The target is the N-terminal domain of a resolvase from Eubacteriales.

Target sequence: MGNNRAALYCRVDGGGDCETYQRALSAQRGKLEAFARKQGLEPARYYEDAGYPGRDLTRPGLNQMLADWKEGKFDTVLVVKRTRLFRGSIWEEPKWPFPILSANKLDRIPHCGQKR

Starting minibinder sequence: MEERVLELISEAKKSNDSELREIADEYEKEYKDEGIMDKDDIEELVELLQYYRGDSEEFDKLLEEVKNQ

This is the structural model for those sequences.
């Protein structure tokens, strides 16, 4: 079967309440579903973390997604922007085991030689 | 904080730099779509403004405020 199964990952943190987080997460999901369709990918899995900063690697949605990857349940992770997955210095970012596509075109600009 | 960040976006949308204008438009659209300015997005935006417009005391204070929230 295809390599086109996408995991749609959404995250928000900003001091909101449940309703505010649900609005933000729903908007991200809608954007990612549209992006998946444009990329020829099937939304197979949905993961979310509400009220967690991008630096927190103990987030339950993230860790469930990592476990499901090890079980072969999807082929690609979609995010609206990479900071939904991790926020911190580039040397602090984990090496992710899965391919990642970002819907935000600004994220698709490769790192241009910034090294420390 | 939210009000000042929205002002920075508005100013950046009027920049002579087309890349900065495009960045500002993307942040504005995200805010309109999601209804919230994520703390990570605020940090990212201010860091981008520092890159395009240079450092300032205002940007340093905003970054400290976000990190301390």
């Amino acid at each position: 079967m295809g390599n086109n199964r996408a995991a749609l990952y959404c995250r928000v943190d900003g001091g909101g309440d449940c309703e505010t987080y649900q609005r933000a997460l729903s908007a991200q999901r809608g954007k990612l579903e549209a992006f998946a369709r444009k990329q020829g990918l099937e939304p197979a899995r949905y993961y979310e973390d509400a009220g967690y900063p991008g630096r927190d690697l103990t987030r339950p949605g993230l860790n469930q997604m990592l476990a499901d990857w090890k079980e072969g349940k999807f082929d690609t992770v979609l995010v609206v922007k990479r900071t939904r997955l991790f926020r911190g210095s580039i040397w602090e970012e984990p090496k992710w085991p899965f391919p990642i596509l970002s819907a935000n075109k600004l994220d698709r600009i490769p790192h241009c030689g910034q090294k420390r | 904080m939210e009000e000042r960040v929205l002002e920075l976006i508005s100013e950046a949308k009027k920049s002579n730099d087309s890349e900065l204008r495009e960045i500002a438009d993307e942040y504005e659209k995200e805010y309109k779509d999601e209804g919230i300015m994520d703390k990570d997005d605020i940090e990212e935006l201010v860091e981008l403004l520092q890159y395009y417009r240079g450092d300032s005391e205002e940007f340093d204070k905003l970054l400290e405020e976000v990190k301390n929230q």

All structures and outcomes here are predictions, obtained by evaluating modelled interfaces rather than by experiment.

## Design 1: E3R and K32R

E3, in the binder's first helix, has no stable target contact, and K32, in the second, only grazes target R23. The design ranks about level with its parent, the starting sequence, and neither replacement is kept. The arginines add no contacts, which probably explains their small effect.

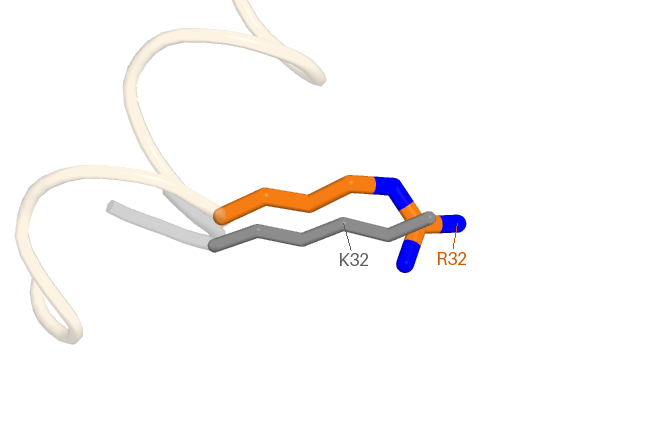
K32R, with no target residue near enough to draw; in close-ups, old side chains are gray, new ones orange and target residues blue. Each close-up shows one of several predicted models, with close polar atoms joined by dashes; some don't hold up in repeat predictions, and the text doesn't count them.

## Design 2: E26V and E30I

Both glutamates lie in helix 2. E26 rests against target L106, while E30 touches target K81 and forms a salt bridge with it. The design scores above the parent and takes its place. V26 and I30 keep the same neighbours without the salt bridge, and binder E44 gains a hydrogen bond to target T83. Nonpolar side chains may better suit L106 and the hydrocarbon stem of K81, though neither replacement is tested alone.

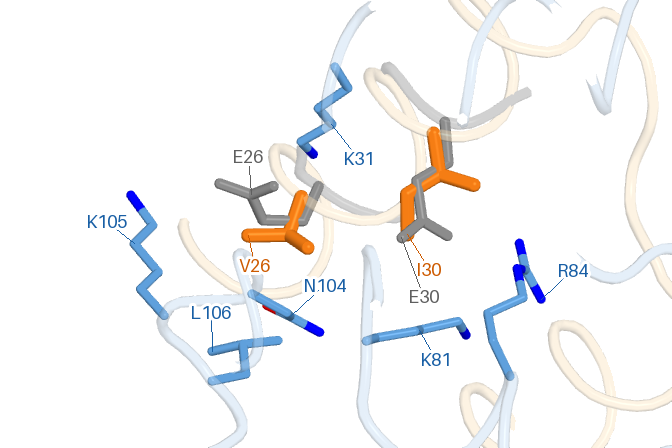
E26V and E30I near target K81, N104, K105 and L106.

## Design 3: G35A, E43A and E44V

Loop residue G35 brushes target R23. In helix 3, E43 pairs with target R87, and E44 pairs with target K81 and hydrogen-bonds to T83. The design ranks far worse and is dropped. No reliable binding arrangement emerges. Removing acids that face positive charges is a likely cause, although the loop may also need glycine's flexibility.

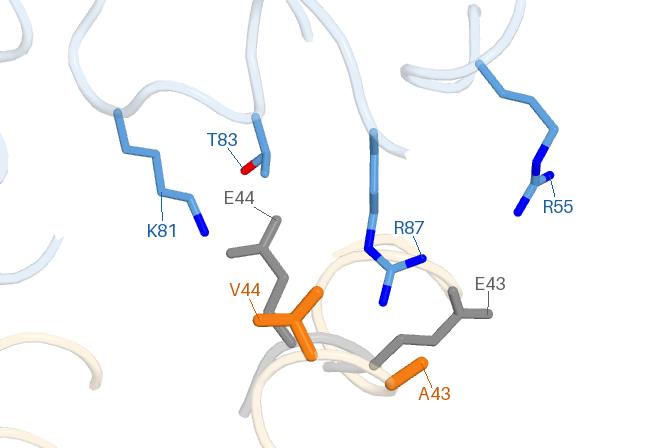
E43A and E44V laid onto the parent's pose, near target K81, T83 and R87.

## Design 4: E44Q

This replacement turns the acid contacting target K81 and T83 into an amide of similar size. Predicted binding is much weaker, so E44 stays. Q44 hydrogen-bonds to both residues but cannot form the salt bridge with K81, which suggests that the charge itself matters.

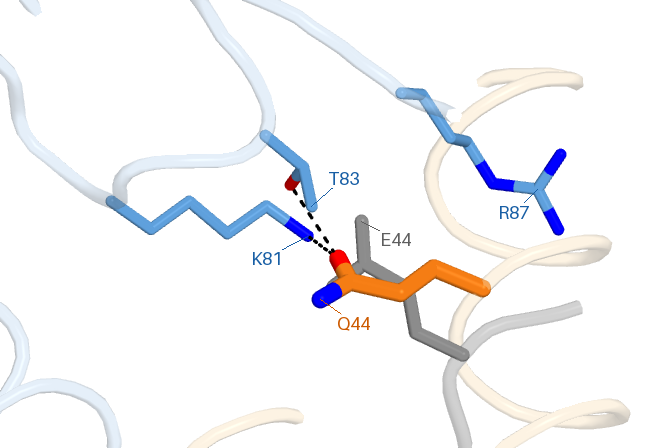
E44Q beside target K81, T83 and R87.

## Design 5: L48R and F59Y

Neither L48 in helix 3 nor F59 in helix 4 contacts the target consistently. The pair is predicted to be helpful, and the design becomes the parent. R48 hydrogen-bonds to the backbone of target L106 and I109 and lies against L106 and H111, while Y59 remains out of contact. Arginine's reach and hydrogen-bond donors offer the likelier explanation, but its effect is not isolated.

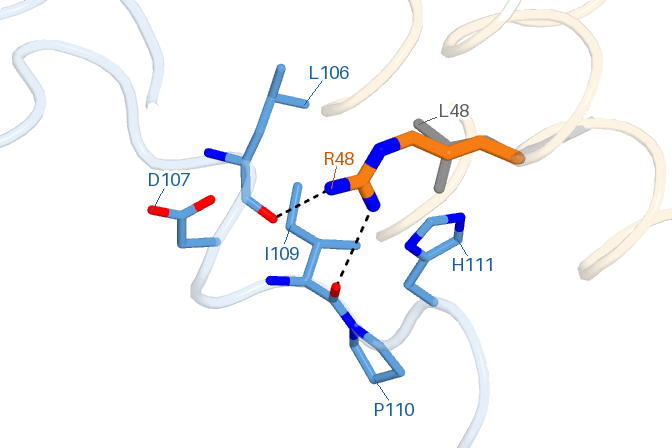
L48R near target L106, D107, I109, P110 and H111.

## Design 6: D38H and D41E

Loop residue D38 touches target D13 and hydrogen-bonds to its backbone. D41, in helix 3, forms salt bridges with target K81 and R84. The design scores far below the parent and is discarded. Its placement on the target is uncertain. Histidine adds bulk and glutamate adds length, so either could upset a fit that depends on short acids.

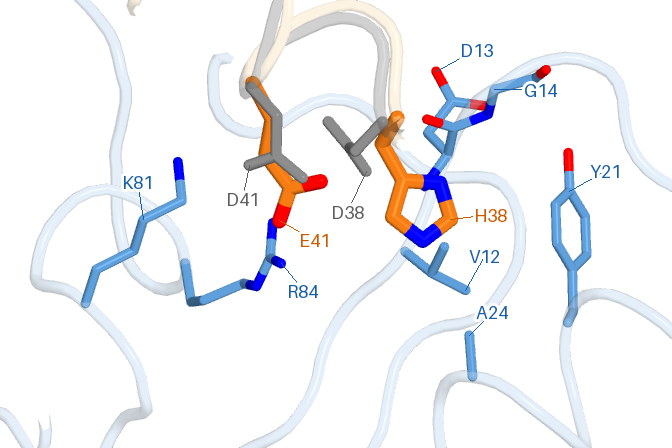
D38H and D41E laid onto the parent's pose, near target D13, K81 and R84.

## Design 7: E34Y and D40N

E34, in helix 2, lies against target A24, hydrogen-bonds to Q28 and pairs with R84. D40, in helix 3, pairs with target R11, touches R87 and hydrogen-bonds to the G54 backbone. The replacements rank far worse together, and the parent stands. The complex cannot be modelled with confidence. Both remove a charge facing arginine, a plausible cost, and tyrosine may also crowd the site.

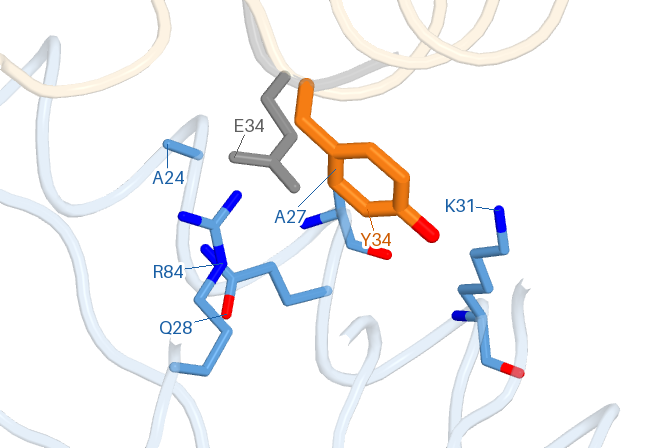
E34Y laid onto the parent's pose, near target A24, Q28 and R84.

## Design 8: E22Q and E47M

E22, in helix 2, contacts target I109, and E47, in helix 3, forms a salt bridge with target R87. Predicted binding is weaker, and both glutamates are retained. Q22 only skims target K105 and I109, and M47 only skims R87 and Q114. The lost salt bridge may contribute, as may the loss of binder E19 and I23 contacts with target I109.

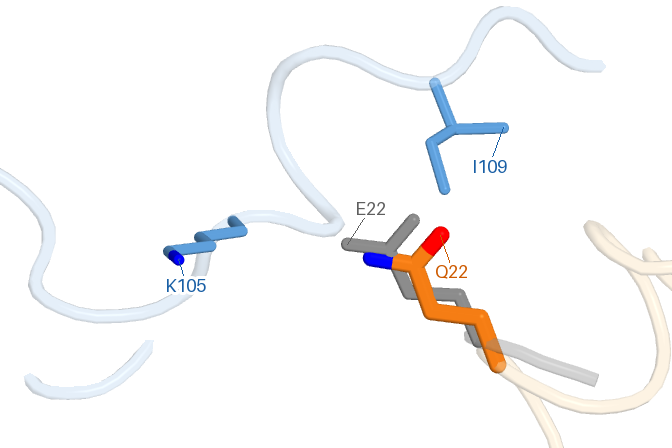
E22Q beside target K105 and I109.

## Design 9: I23W and D38Y

I23, in helix 2, rests on target I109, while D38 holds the backbone of target D13. This combination is predicted to be very harmful and is not kept. W23 contacts target L106 instead. Y38 touches target V12, D13 and R84 and hydrogen-bonds to Q28, but gives up the backbone bond. The new aromatic contacts apparently do not compensate for those displaced, although either replacement could be responsible.

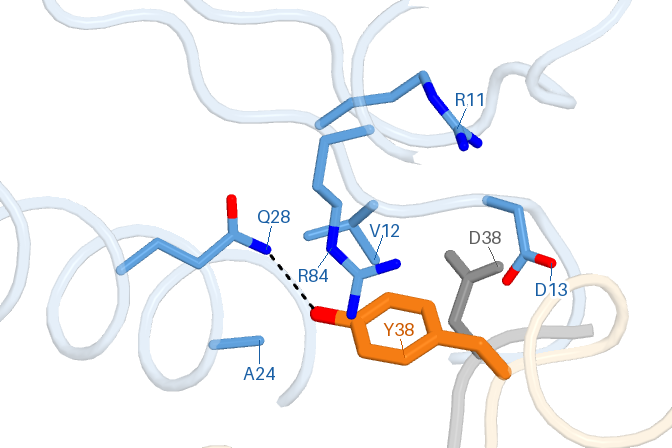
D38Y among target V12, D13, Q28 and R84.

## Design 10: M37L

M37 sits in the loop between helices 2 and 3, without a lasting target contact. The design ranks better and becomes the parent. L37 is also out of contact. Elsewhere, binder D33 regains a salt bridge with target K31, and binder K39 trades its backbone bond to target D13 for looser contact. Leucine may adjust the loop's shape, but the contacts do not clearly explain the gain.

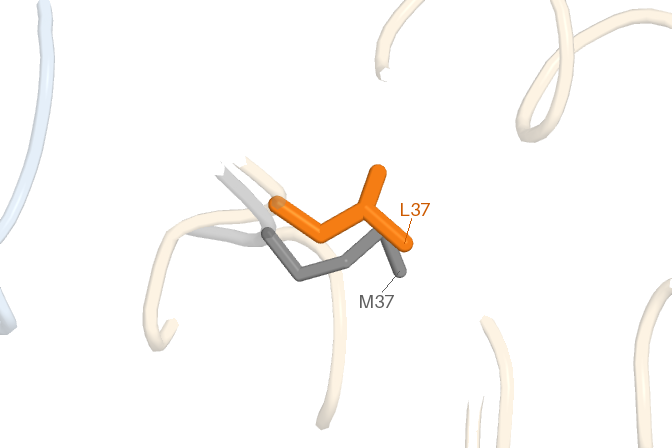
M37L, with no target residue near enough to draw.

## Design 11: V26I and D40N

V26 lies against target N104 and L106. D40 now pairs with target R11 and R87 and bonds to the G54 backbone, while sitting close to the like-charged D13. The design scores far below the parent, which is retained. No dependable pose is found. The result resembles design 7, suggesting that D40's attraction to arginine outweighs any repulsion, though D40N is never tested alone.

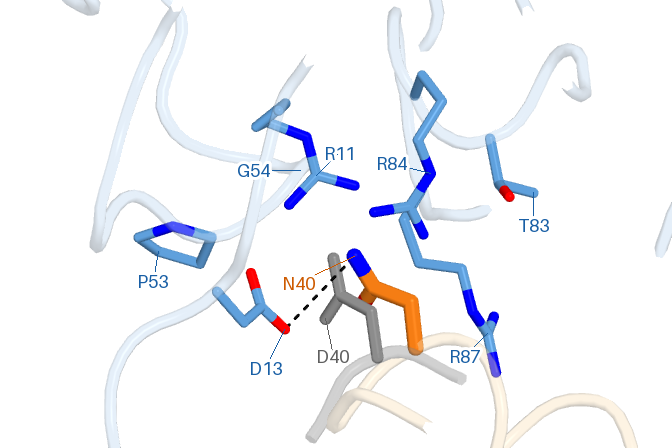
D40N near target R11, D13, G54 and R87.

## Design 12: M1G, D25E and Y51K

The terminal M1 and helix 2's D25 have no regular target contacts. Y51, in helix 3, lies against target P110, H111 and C112. Predicted binding is stronger, and all three replacements pass into the new parent. None of the new residues holds a target contact, but binder E22 gains a salt bridge with target K105 and touches L106. Helix 2 may settle more favorably, though no single replacement can be credited.

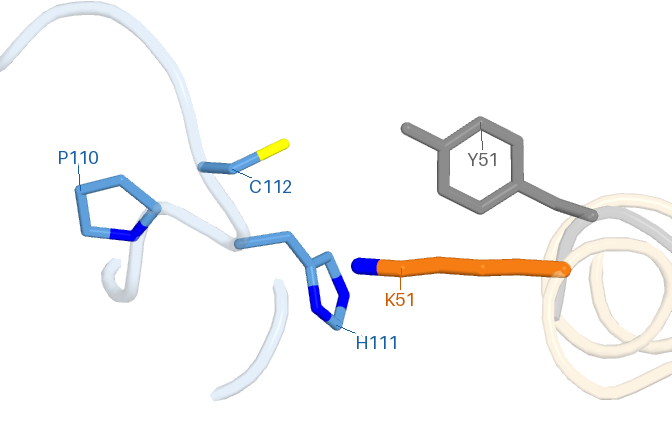
Y51K near target P110, H111 and C112.

## Design 13: Y27F and K51Y

Y27, in helix 2, makes only glancing contact with target L106, and K51 has no stable target partner. The design ranks far worse and is set aside. The binder shifts, F27 is out of contact, and Y51 meets target P110, Q114 and K115. Binder E22 loses its contacts with target K105 and L106, which may account for part of the decline.

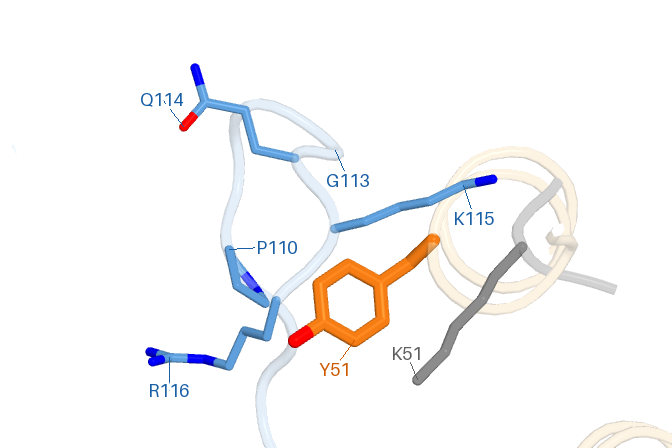
K51Y near target P110, Q114 and K115, with the old binder laid onto the new pose.

## Design 14: Y27F

Here the only change removes the hydroxyl from the tyrosine bordering target L106. The design scores far below the parent, so Y27 stays. The binder again shifts, and its E22 again loses target K105 and L106. Y27F is therefore sufficient for a large decline without K51Y. The hydroxyl may help position the binder's helices, since its slight target contact explains little.

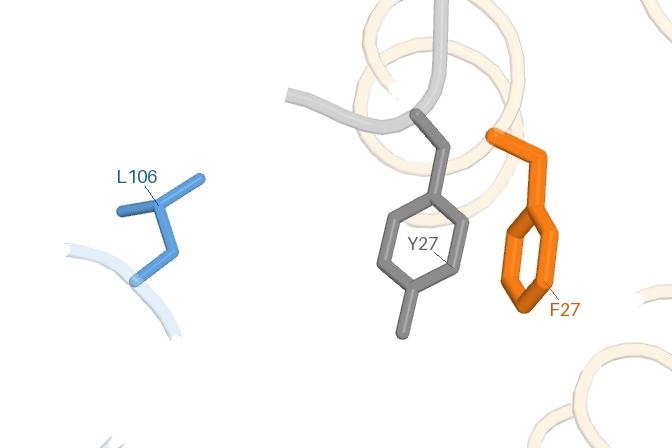
Y27F beside target L106.

## Design 15: Y27F, K51Y and E57P

Y27 skirts target L106, while K51 and helix 4's E57 lack persistent target contacts. Predicted binding is much weaker, and the parent is unchanged. Y51 touches target H111, F27 and P57 have no target partners, and the salt bridge from binder E22 to target K105 disappears. Y27F could account for this, and the other replacements do not offset it.

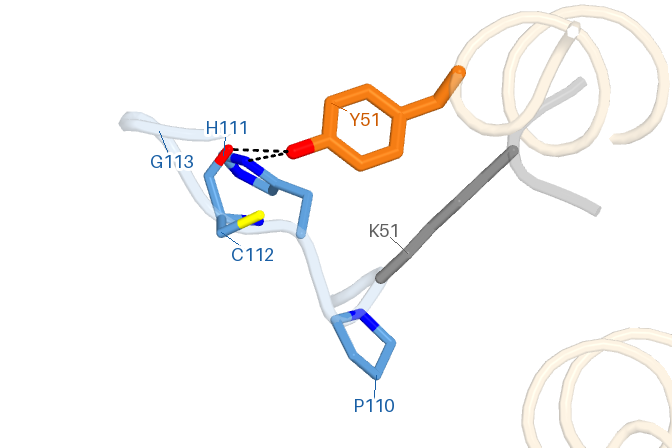
K51Y near target P110, H111, C112 and G113.

## Design 16: Y27F and L49F

Y27 lightly touches target L106, and L49, in helix 3, makes no sustained target contact. The pair is predicted to be very harmful and is dropped. The binder has no well-defined position on the target. Y27F is again a likely contributor, and the larger ring at 49 may add strain.

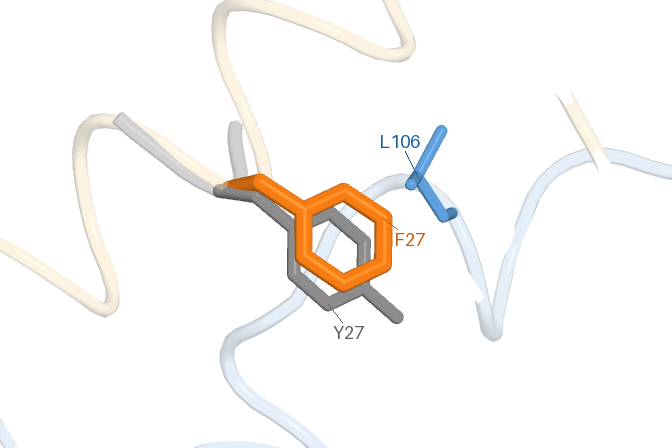
Y27F laid onto the parent's pose, beside target L106.

## Design 17: L49F

This design changes only L49, which has no direct part in the interface. It ranks worse, so leucine is kept. F49 also stays out of contact, but neighbouring R48 loses the salt bridge it makes with target D107 in the parent. The ring may alter the binder's internal packing enough to displace that arginine.

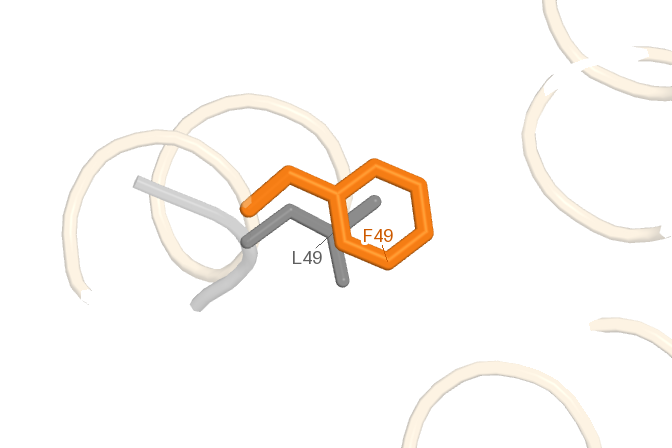
L49F, with no target residue near enough to draw.

## Design 18: E43M and R48K

E43 pairs with target R87, while R48 lies against target L106 and pairs with D107. The design scores far below the parent and is not adopted. It yields no trustworthy arrangement. Methionine removes a charge, and lysine lacks arginine's reach and broad hydrogen-bonding group, so either could be responsible.

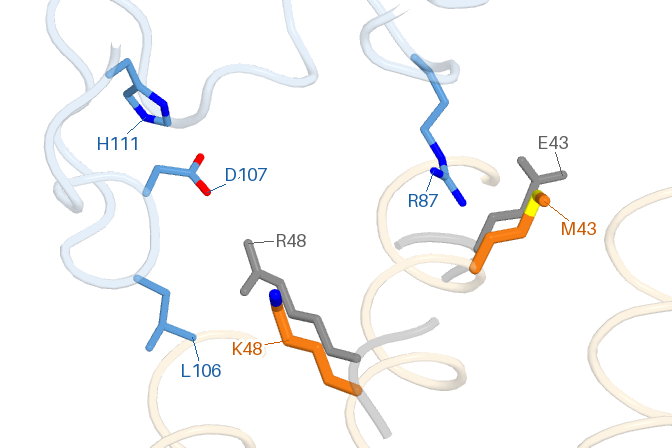
E43M and R48K near target R87, L106, D107 and H111.

## What the predictions favor

Design 12 is the best overall and ranks far better than the start, with a confidently modelled interface. It carries M1G, D25E, E26V, E30I, M37L, L48R, Y51K and F59Y.

Final sequence: GEERVLELISEAKKSNDSELREIAEVYEKIYKDEGILDKDDIEELVERLQKYRGDSEEYDKLLEEVKNQ

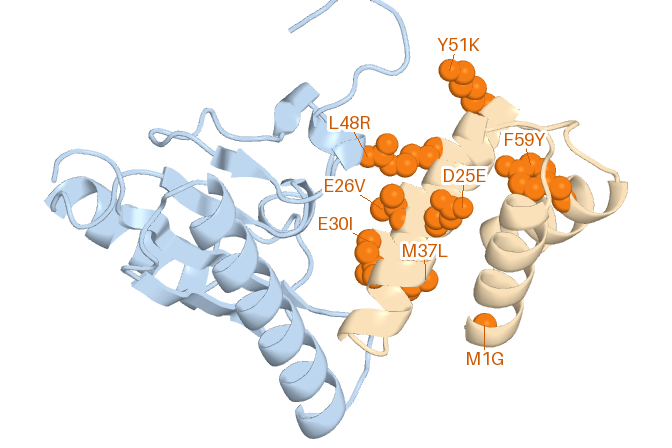
The final complex, with the target pale blue, the binder pale orange and side chains that differ from the start as orange spheres.

The predictions favor an acidic binder surface facing the target's R11, K81, R84 and R87. Binder D40 pairs with R11, D41 with K81 and R84, E34 and D38 with R84, E44 with K81, and E43 and E47 with R87. D38 and D40 also hydrogen-bond to the target backbone. The case for charge is clearest at E44, where even glutamine is very costly; the other acids are changed only in combinations.

Beside this charged patch, the predictions favor nonpolar V26 against target K105 and L106, and I30 against the stem of target K81. Binder E22 pairs with target K105, and arginine at 48 reaches target L106 and D107.

Positions with little direct contact also matter, with tyrosine preferred at 27 and leucine at 37 and 49. The predictions argue against neutralizing the interface acids, placing bulky rings at 34 or 38, or putting phenylalanine at 27 or 49.